# Reshaping a minibinder against the Sigma D regulator

The starting design is a 63-residue minibinder with three helices. Its first helix lies along the helical surface of the target, the Sigma D regulator of Gammaproteobacteria, and its third helix covers an adjoining patch. All structures and binding effects here are model predictions, and experiments could tell a different story.

Target sequence: MLESCKTAKERWGGVSEIIDRWLNERQALLVIYCKLSGLNAFDSEVDSEVLPEKIQAFCQILVDYISAGHFEVYEQLLKEGKEFNDGGLELAGKIYPKIQATTEMLLNFNDKFDTAAHCNELIDQFPSQLSVVGQALEERFTLEDQLIEVLHNAHKELVV

Starting binder: RRRRRSLARALRIFLELMDRYRNGDFDRDIDRELFKELVDLLERNGFDRDPAQNFIEIFFEDR

Modelled complex:
């Protein structure tokens, strides 16, 4: 009946909206990352008072993105995957520890550049540390896309 | 600023608990204070009540 179909759609249709909102945040994160990378690729005449603010703004979006992943998006994907019980949870179990490893790397960056004072003290390390972040994010996004594929996209048409 | 520090702390606690669980070292009595702090931090920041417990039940239920 419509109420039971609506309930199933409400449970899993909401996950698609959560994923879309989260992937928009991923885009915002990438834009800021690219802007920061561009500052190191050209002229060093960038205002030194503005750079710590840009680094901290990046860290804010970074931590928000990571948190939404672990504490909202991944949980919803795992609940959906458990209900359909189609083998996706076993694959997710192999992917998830790799995501956790990238979380540690990204938090290390956040810890180093958590204040303007630390940004100024460690600015010489910033280009190399930003490169490490980029590699971790690239791996993380690939793993997250695999999670979405096996836990949500493989049966998304069943709940629409 | 306070949200970023709070969430970074929550993430560190979460990673530690998952690592202990994966290694067979997780003990609800021993890790109780970390677990309570994680739940409190998540609720303060608008996340669902017990995501750490939900992750354990989903991933490690077979153990």

On helix 1, Leu7, Leu11, Phe14 and Leu15 cover a stretch of the target that includes Val63, His70, Phe71 and Thr103, while Arg3 and Arg12 form salt bridges with target Asp64 and Asp111. Helix 2 and the following loop gather around target Phe71, and helix 3 rests on target Leu78.

Each candidate is compared with the baseline, the best design so far. Mutations are always in the binder, and residues belong to the binder unless marked as the target's.

1. What do R3P and L42M do together? Arg3 pairs with target Asp64, and Leu42 rests on target Phe71. Prediction: binding is essentially unchanged, and the baseline stays. Pro3 makes no lasting contact, but Arg4 picks up the salt bridge, which may compensate. Met42, still hydrophobic, keeps the contact with the ring.

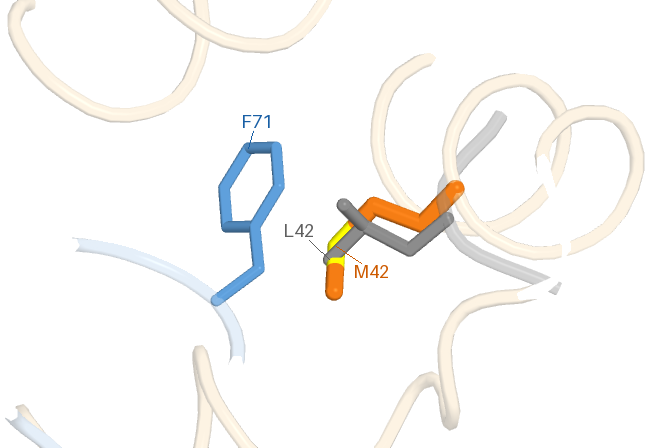
L42M beside target Phe71, with the old side chain in gray, the new one in orange and target residues in blue. Only one of the repeated predictions is pictured each time, with dashes for its possible hydrogen bonds; the text goes by what most predictions agree on, which may be fewer bonds.

2. How does the binder respond to R12F, L42M and F47T? Arg12 touches target Leu107, Asn108 and Asp111, Leu42 meets target Phe71, and Phe47 spreads over target Ser67, Ala68, Phe71 and Glu72. Prediction: the set is severely damaging. The model finds no reliable placement for the binder. Since L42M was tolerated earlier, suspicion falls on the lost charge at 12, the lost ring at 47, or both.

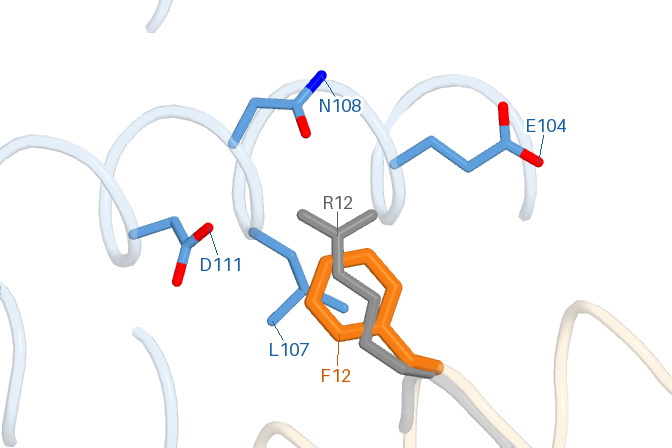
R12F with target Glu104, Leu107, Asn108 and Asp111.

3. What about L42Q with F47M? Both original side chains lie against target Phe71, and Phe47 also covers its neighbors. Prediction: computed binding goes down. Gln42 only grazes the ring, and Met47 keeps that contact while giving up target Ser67, Ala68 and Glu72. Thinner hydrophobic cover is a plausible cause.

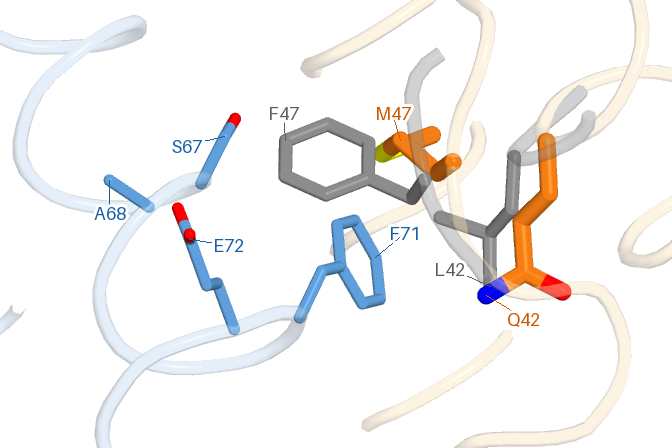
F47M and L42Q with target Ser67, Ala68, Phe71 and Glu72.

4. Where do R1Q, L7D and L11Y lead? Arg1 brushes target Gln60, Leu7 sits on target Val63 and Ser67, and Leu11 nestles among target Ile66, His70, Phe71 and Leu107. Prediction: the candidate comes out far behind, with no dependable bound structure. A carboxylate near target Asp64 and a bulky tyrosine in a leucine's space could each be responsible.

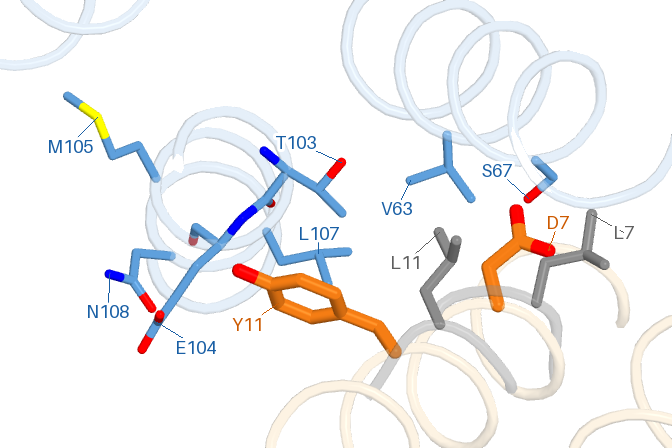
L11Y and L7D, laid onto the earlier design's pose, with target Val63, Ser67, Thr103 and Leu107 among the residues drawn.

5. What is the effect of R3E, L15F and M18H? Arg3 pairs with target Asp64, Leu15 contacts target Gln100, Thr103 and Glu104, and Met18 leans on target Gln100. Prediction: binding is sharply reduced. Glu3 loses the salt bridge and His18 hardly reaches the target. Phe15 extends to target His70, while Phe14 loses that residue and target Tyr96, suggesting that the new ring crowds its neighbor.

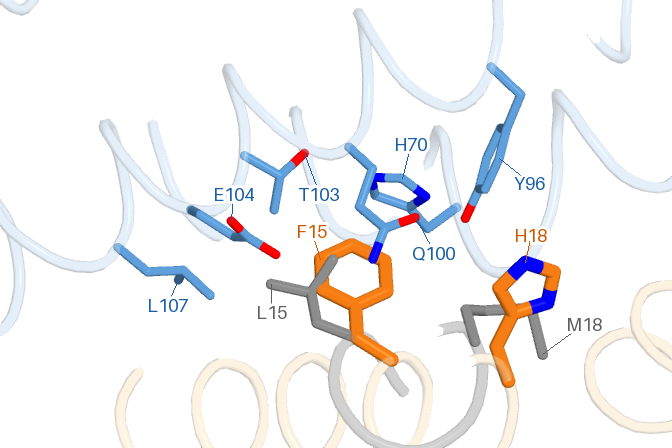
L15F and M18H with target His70, Tyr96, Gln100, Thr103, Glu104 and Leu107.

6. How do M18L and V39S fare? Met18 touches target Gln100, whereas Val39 has no regular partner on the target. Prediction: the pair is beneficial and becomes the baseline. Leu18 keeps target Gln100 and adds target Tyr96, although Phe14 lets go of that ring. Ser39 stays off the interface. A better fit at 18 is the likelier explanation, but neither mutation is tested alone.

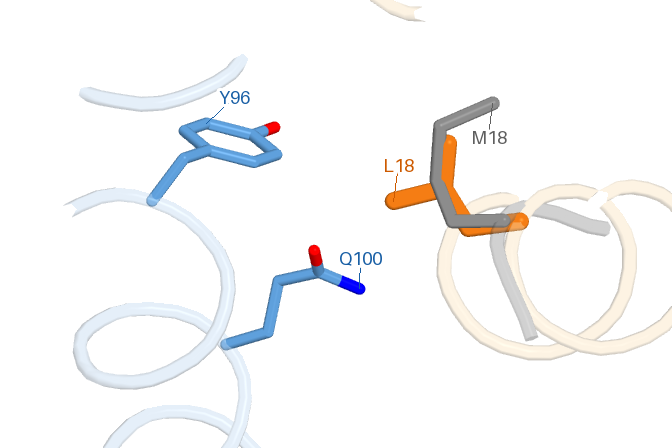
M18L with target Tyr96 and Gln100.

7. What comes of L7R, A8V and F59L? Leu7 lies on target Val63 and Ser67, Ala8 skims target Val63, Leu107 and Asn110, and Phe59 now contacts target Tyr96. Prediction: the combination is neutral and is not kept. Arg7 trades packing for a salt bridge to target Asp64, Val8 meets target Val63 and Leu107, and Leu59 touches target Leu78, Ala92 and Tyr96. Gains and losses may cancel.

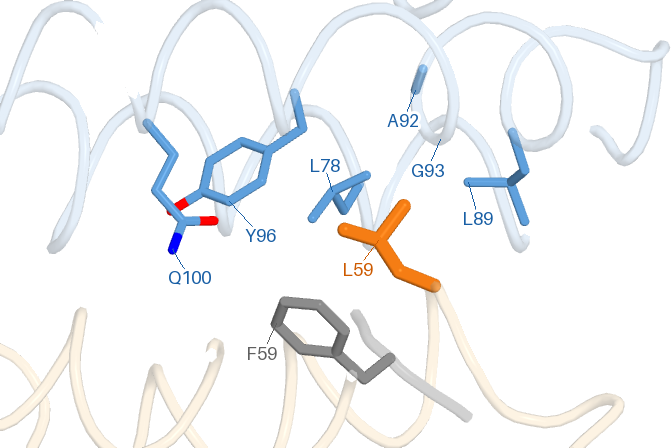
F59L with target Leu78, Leu89, Ala92, Gly93, Tyr96 and Gln100.

8. Do R12K and E57Q matter? Arg12 packs against target Leu107, hydrogen-bonds to target Asn108 and pairs with target Asp111. Glu57 only skirts target Lys79 and Lys82. Prediction: both are tolerated, without displacing the baseline. Gln57 makes no stable contact, and Lys12 retains only the salt bridge, suggesting that charge is the main requirement at 12.

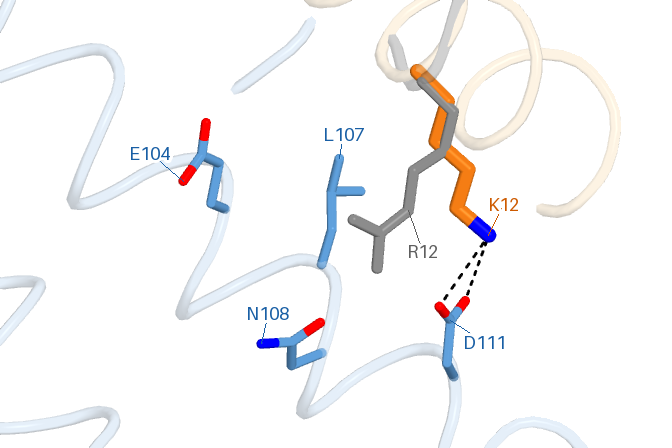
R12K with target Glu104, Leu107, Asn108 and Asp111.

9. What does F55T do alone? Phe55 began against target Glu75 and Leu78 but has no consistent contact in the current baseline. Prediction: computed binding goes up, and the mutation is carried forward. Thr55 packs against target Leu78 and Tyr96, Phe14 regains target Tyr96, and Pro51 meets target Glu75. The smaller side chain probably lets helix 3 settle closer.

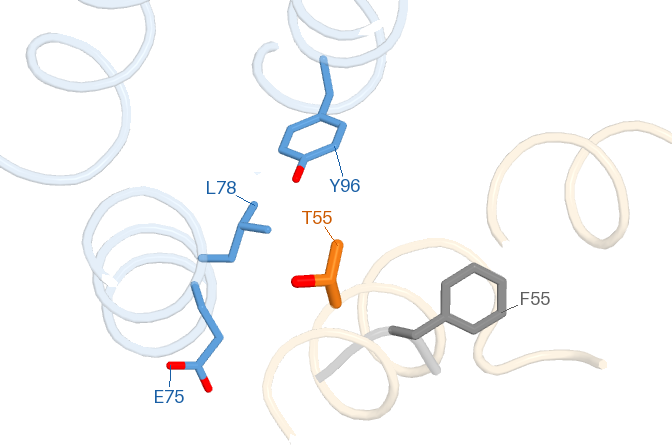
F55T with target Glu75, Leu78 and Tyr96.

10. What happens with A8L and F14Q? Ala8 is in faint contact with target Val63, Leu107 and Asn110, while Phe14 sits among target His70, Phe71 and Tyr96. Prediction: the pair is strongly deleterious. Leu8 packs on target Val63 and Asn110. Gln14 keeps target Phe71 and hydrogen-bonds to target Tyr96, but loses target His70. An amide is probably a poor substitute for a ring in this aromatic cluster, though Leu8 may contribute.

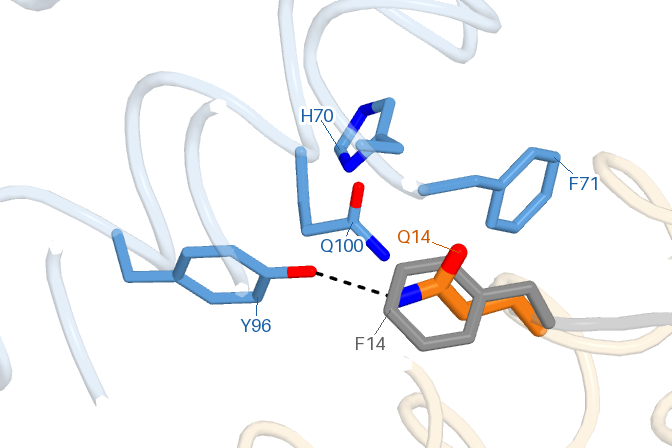
F14Q with target His70, Phe71, Tyr96 and Gln100.

11. How does F59L behave by itself? In this baseline, Phe59 touches target Leu78, Ala92, Gly93 and Tyr96. Prediction: binding is improved, so Leu59 joins the baseline. It keeps only target Leu78 and Tyr96, so added contact cannot explain the gain; leucine may simply fit more comfortably. Its neutral showing in candidate 7 came with other mutations and before F55T.

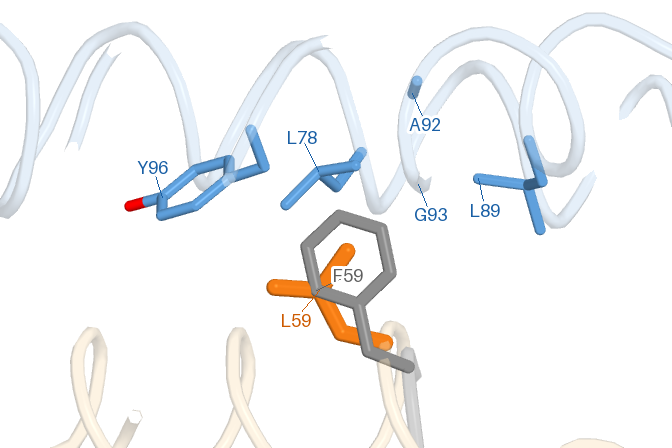
F59L with target Leu78, Leu89, Ala92, Gly93 and Tyr96.

12. What follows from R1S, A8H and P51A? Arg1 grazes target Gln56 and Gln60, Ala8 barely reaches target Val63, Leu107 and Asn110, and Pro51 rests on target Phe71 and Glu75. Prediction: the candidate comes out ahead, and all three are kept. Ser1 hydrogen-bonds to target Gln60, and Ala51 preserves proline's contacts. His8 packs against target Leu107 and hydrogen-bonds to target Asn110 and Asp111. Histidine appears to suit this partly polar patch, although the credit cannot be divided.

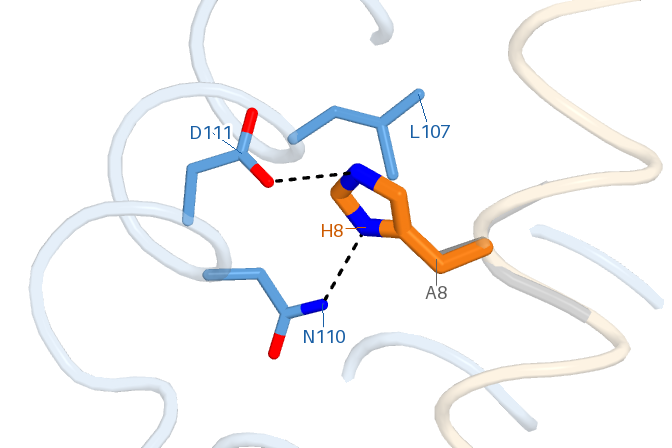
A8H with target Leu107, Asn110 and Asp111.

13. How do A10W and A51K play out? Both alanines touch target Phe71, and Ala51 also meets target Glu75. Prediction: computed binding drops steeply. Trp10 gains a hydrogen bond to target Ser67 and Lys51 a salt bridge to target Glu75, yet Ser1 and Arg4 lose hydrogen bonds. Extra bulk around target Phe71 may shift the whole binder.

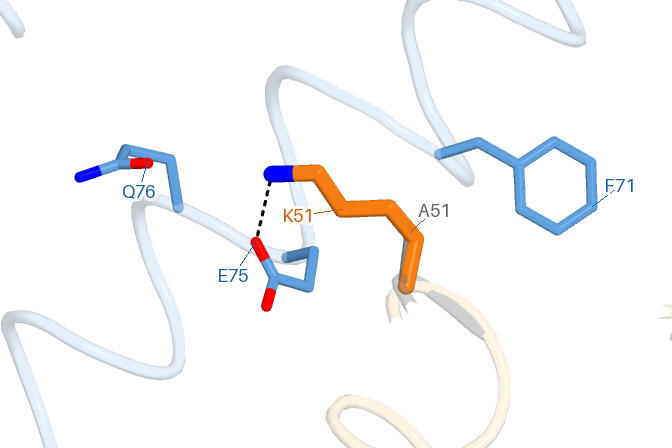
A51K with target Phe71, Glu75 and Gln76.

14. What about S1N and L38R? Ser1 hydrogen-bonds to target Gln60, and Leu38 now only brushes target Phe71. Prediction: the pair is deleterious. Both positions keep similar contacts, which leaves the result largely unexplained. The backbone at the start of helix 3 gains hydrogen bonds to target Glu75 as Ala51 stops packing there, so a charge at 38 may disturb the local structure.

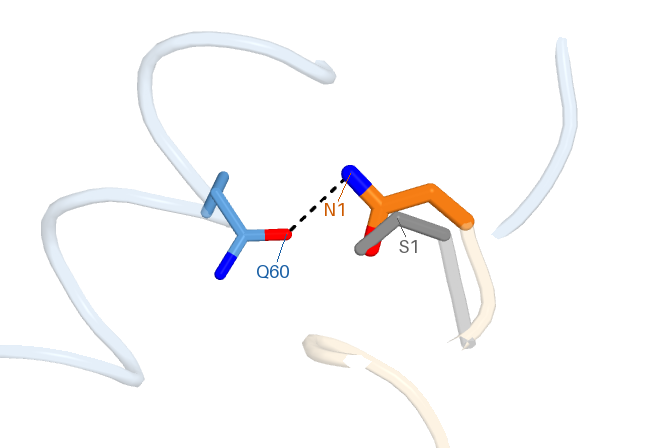
S1N with target Gln60.

15. What do R4I and L38I change? Arg4 lies on target Cys59 and Gln60 and hydrogen-bonds to target Asn110 and the backbone of target Phe113. Leu38 is at the fringe of target Phe71. Prediction: the effect is neutral, and neither is adopted. Ile4 keeps only target Gln60, while Ile38 packs more fully on the ring. Either that offsets the loss, or the arginine's bonds count for little.

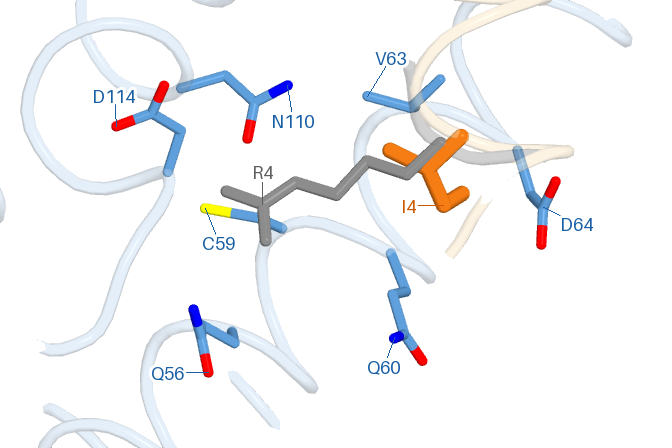
R4I with target Gln56, Cys59, Gln60, Val63, Asp64, Asn110 and Asp114.

16. And R4H on its own? It replaces the same arginine, which spans target Cys59, Gln60, Asn110 and Phe113. Prediction: binding is about the same, so Arg4 remains. His4 touches target Gln60 and Val63 and still hydrogen-bonds to target Asn110. Together with the isoleucine result, this suggests a permissive position.

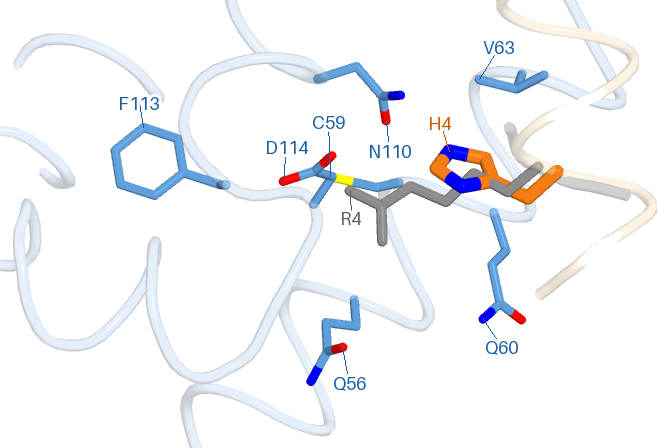
R4H with target Gln56, Cys59, Gln60, Val63, Asn110, Phe113 and Asp114.

17. Where do L7V, L42W and A51L leave the design? Leu7 covers target Val63 and Ser67, Leu42 contacts target Phe71, and Ala51 meets target Phe71 and Glu75. Prediction: far behind the baseline. Trp42 and Leu51 keep their partners, but Val7 and Phe47 both lose target Ser67. As in candidate 13, crowding around target Phe71 is a possible cause, here combined with a shorter reach at 7.

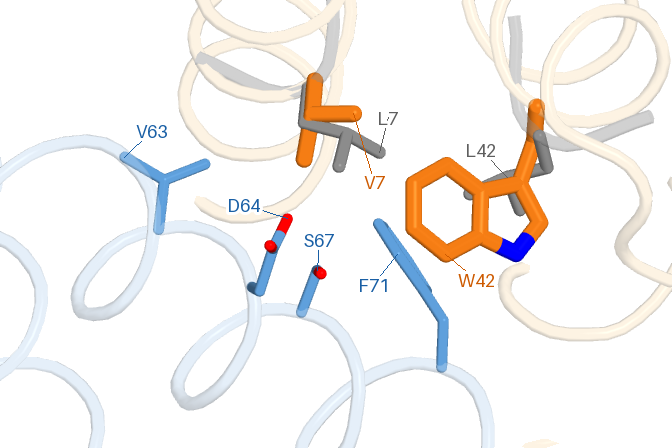
L7V and L42W with target Val63, Asp64, Ser67 and Phe71.

18. What does E61P do? Glu61, in the binder's tail, forms a salt bridge with target Lys82. Prediction: the mutation is tolerated but not kept. Pro61 has no lasting target contact, so the bridge seems to contribute little, as is common for charge pairs exposed to water.

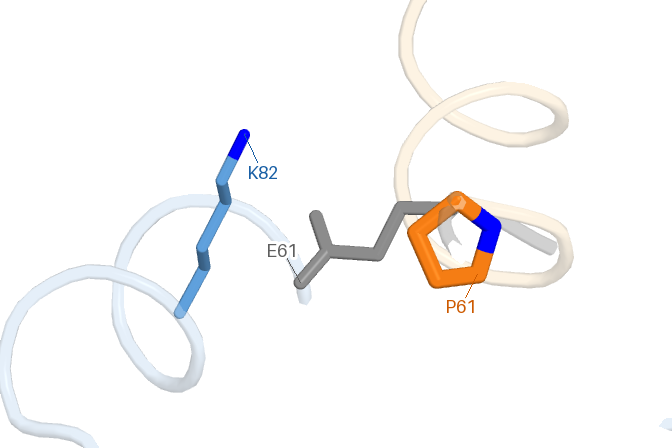
E61P with target Lys82.

19. How do R3Q and L15M compare with the baseline? Arg3 pairs with target Asp64, and Leu15 lies on target Gln100, Thr103 and Glu104. Prediction: computed binding holds level, and the baseline stands. Gln3 only grazes the aspartate. Met15 keeps leucine's partners, adds target His70 and makes a backbone hydrogen bond to target Gln100. Its flexible chain may fit where the rigid ring of candidate 5 could not.

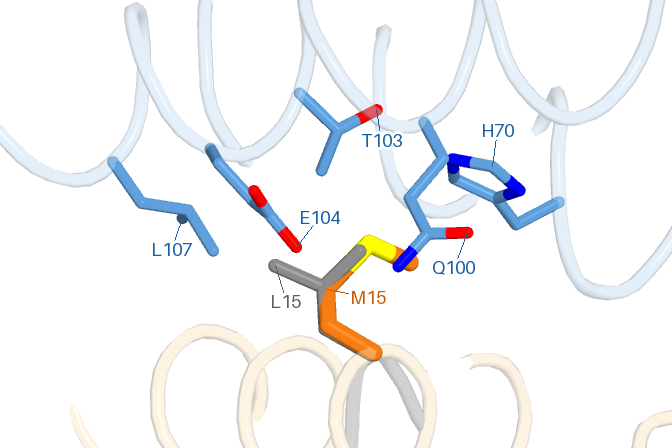
L15M with target His70, Gln100, Thr103, Glu104 and Leu107.

The best design overall is candidate 12, which carries R1S, A8H, M18L, V39S, P51A, F55T and F59L. Its predicted binding is far better than that of the starting design, and its interface is modelled with confidence.

Final binder: SRRRRSLHRALRIFLELLDRYRNGDFDRDIDRELFKELSDLLERNGFDRDAAQNTIEILFEDR

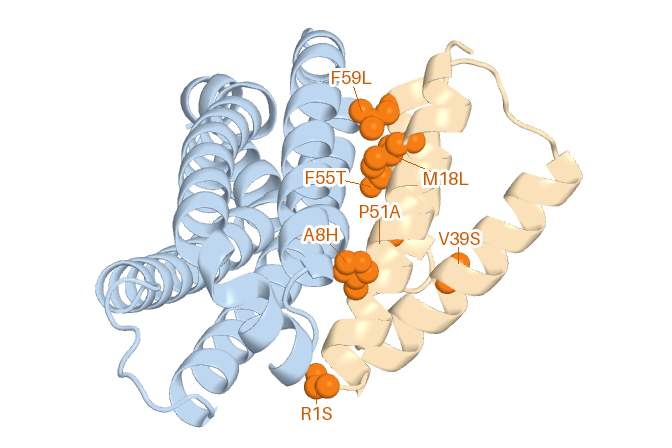
The whole final complex, with the target in pale blue, the binder in pale orange and the side chains that differ from the start as orange spheres.

So what does this target want? The predictions favor a hydrophobic core of Leu11, Phe14, Leu15 and Leu18, running past target His70, Phe71, Tyr96 and Gln100, with Phe47 and leucine or methionine at 42 covering target Phe71. They favor a positive charge at 12 for target Asp111, and the best design places the hydrogen-bonding His8 beside it. Most of these preferences are inferred from grouped mutations. The cleanest evidence comes from helix 3, where threonine at 55 and leucine at 59 each outperform phenylalanine against target Leu78 and Tyr96.

Position 4 and the salt bridges from 3 and 61 appear negotiable. The predictions argue against acids at 3 or 7 near target Asp64, polar replacements for Phe14 or Phe47, rings at 11 or 15, and added bulk at 10, 42 or 51, where a snug fit around target Phe71 seems to matter more than extra contacts.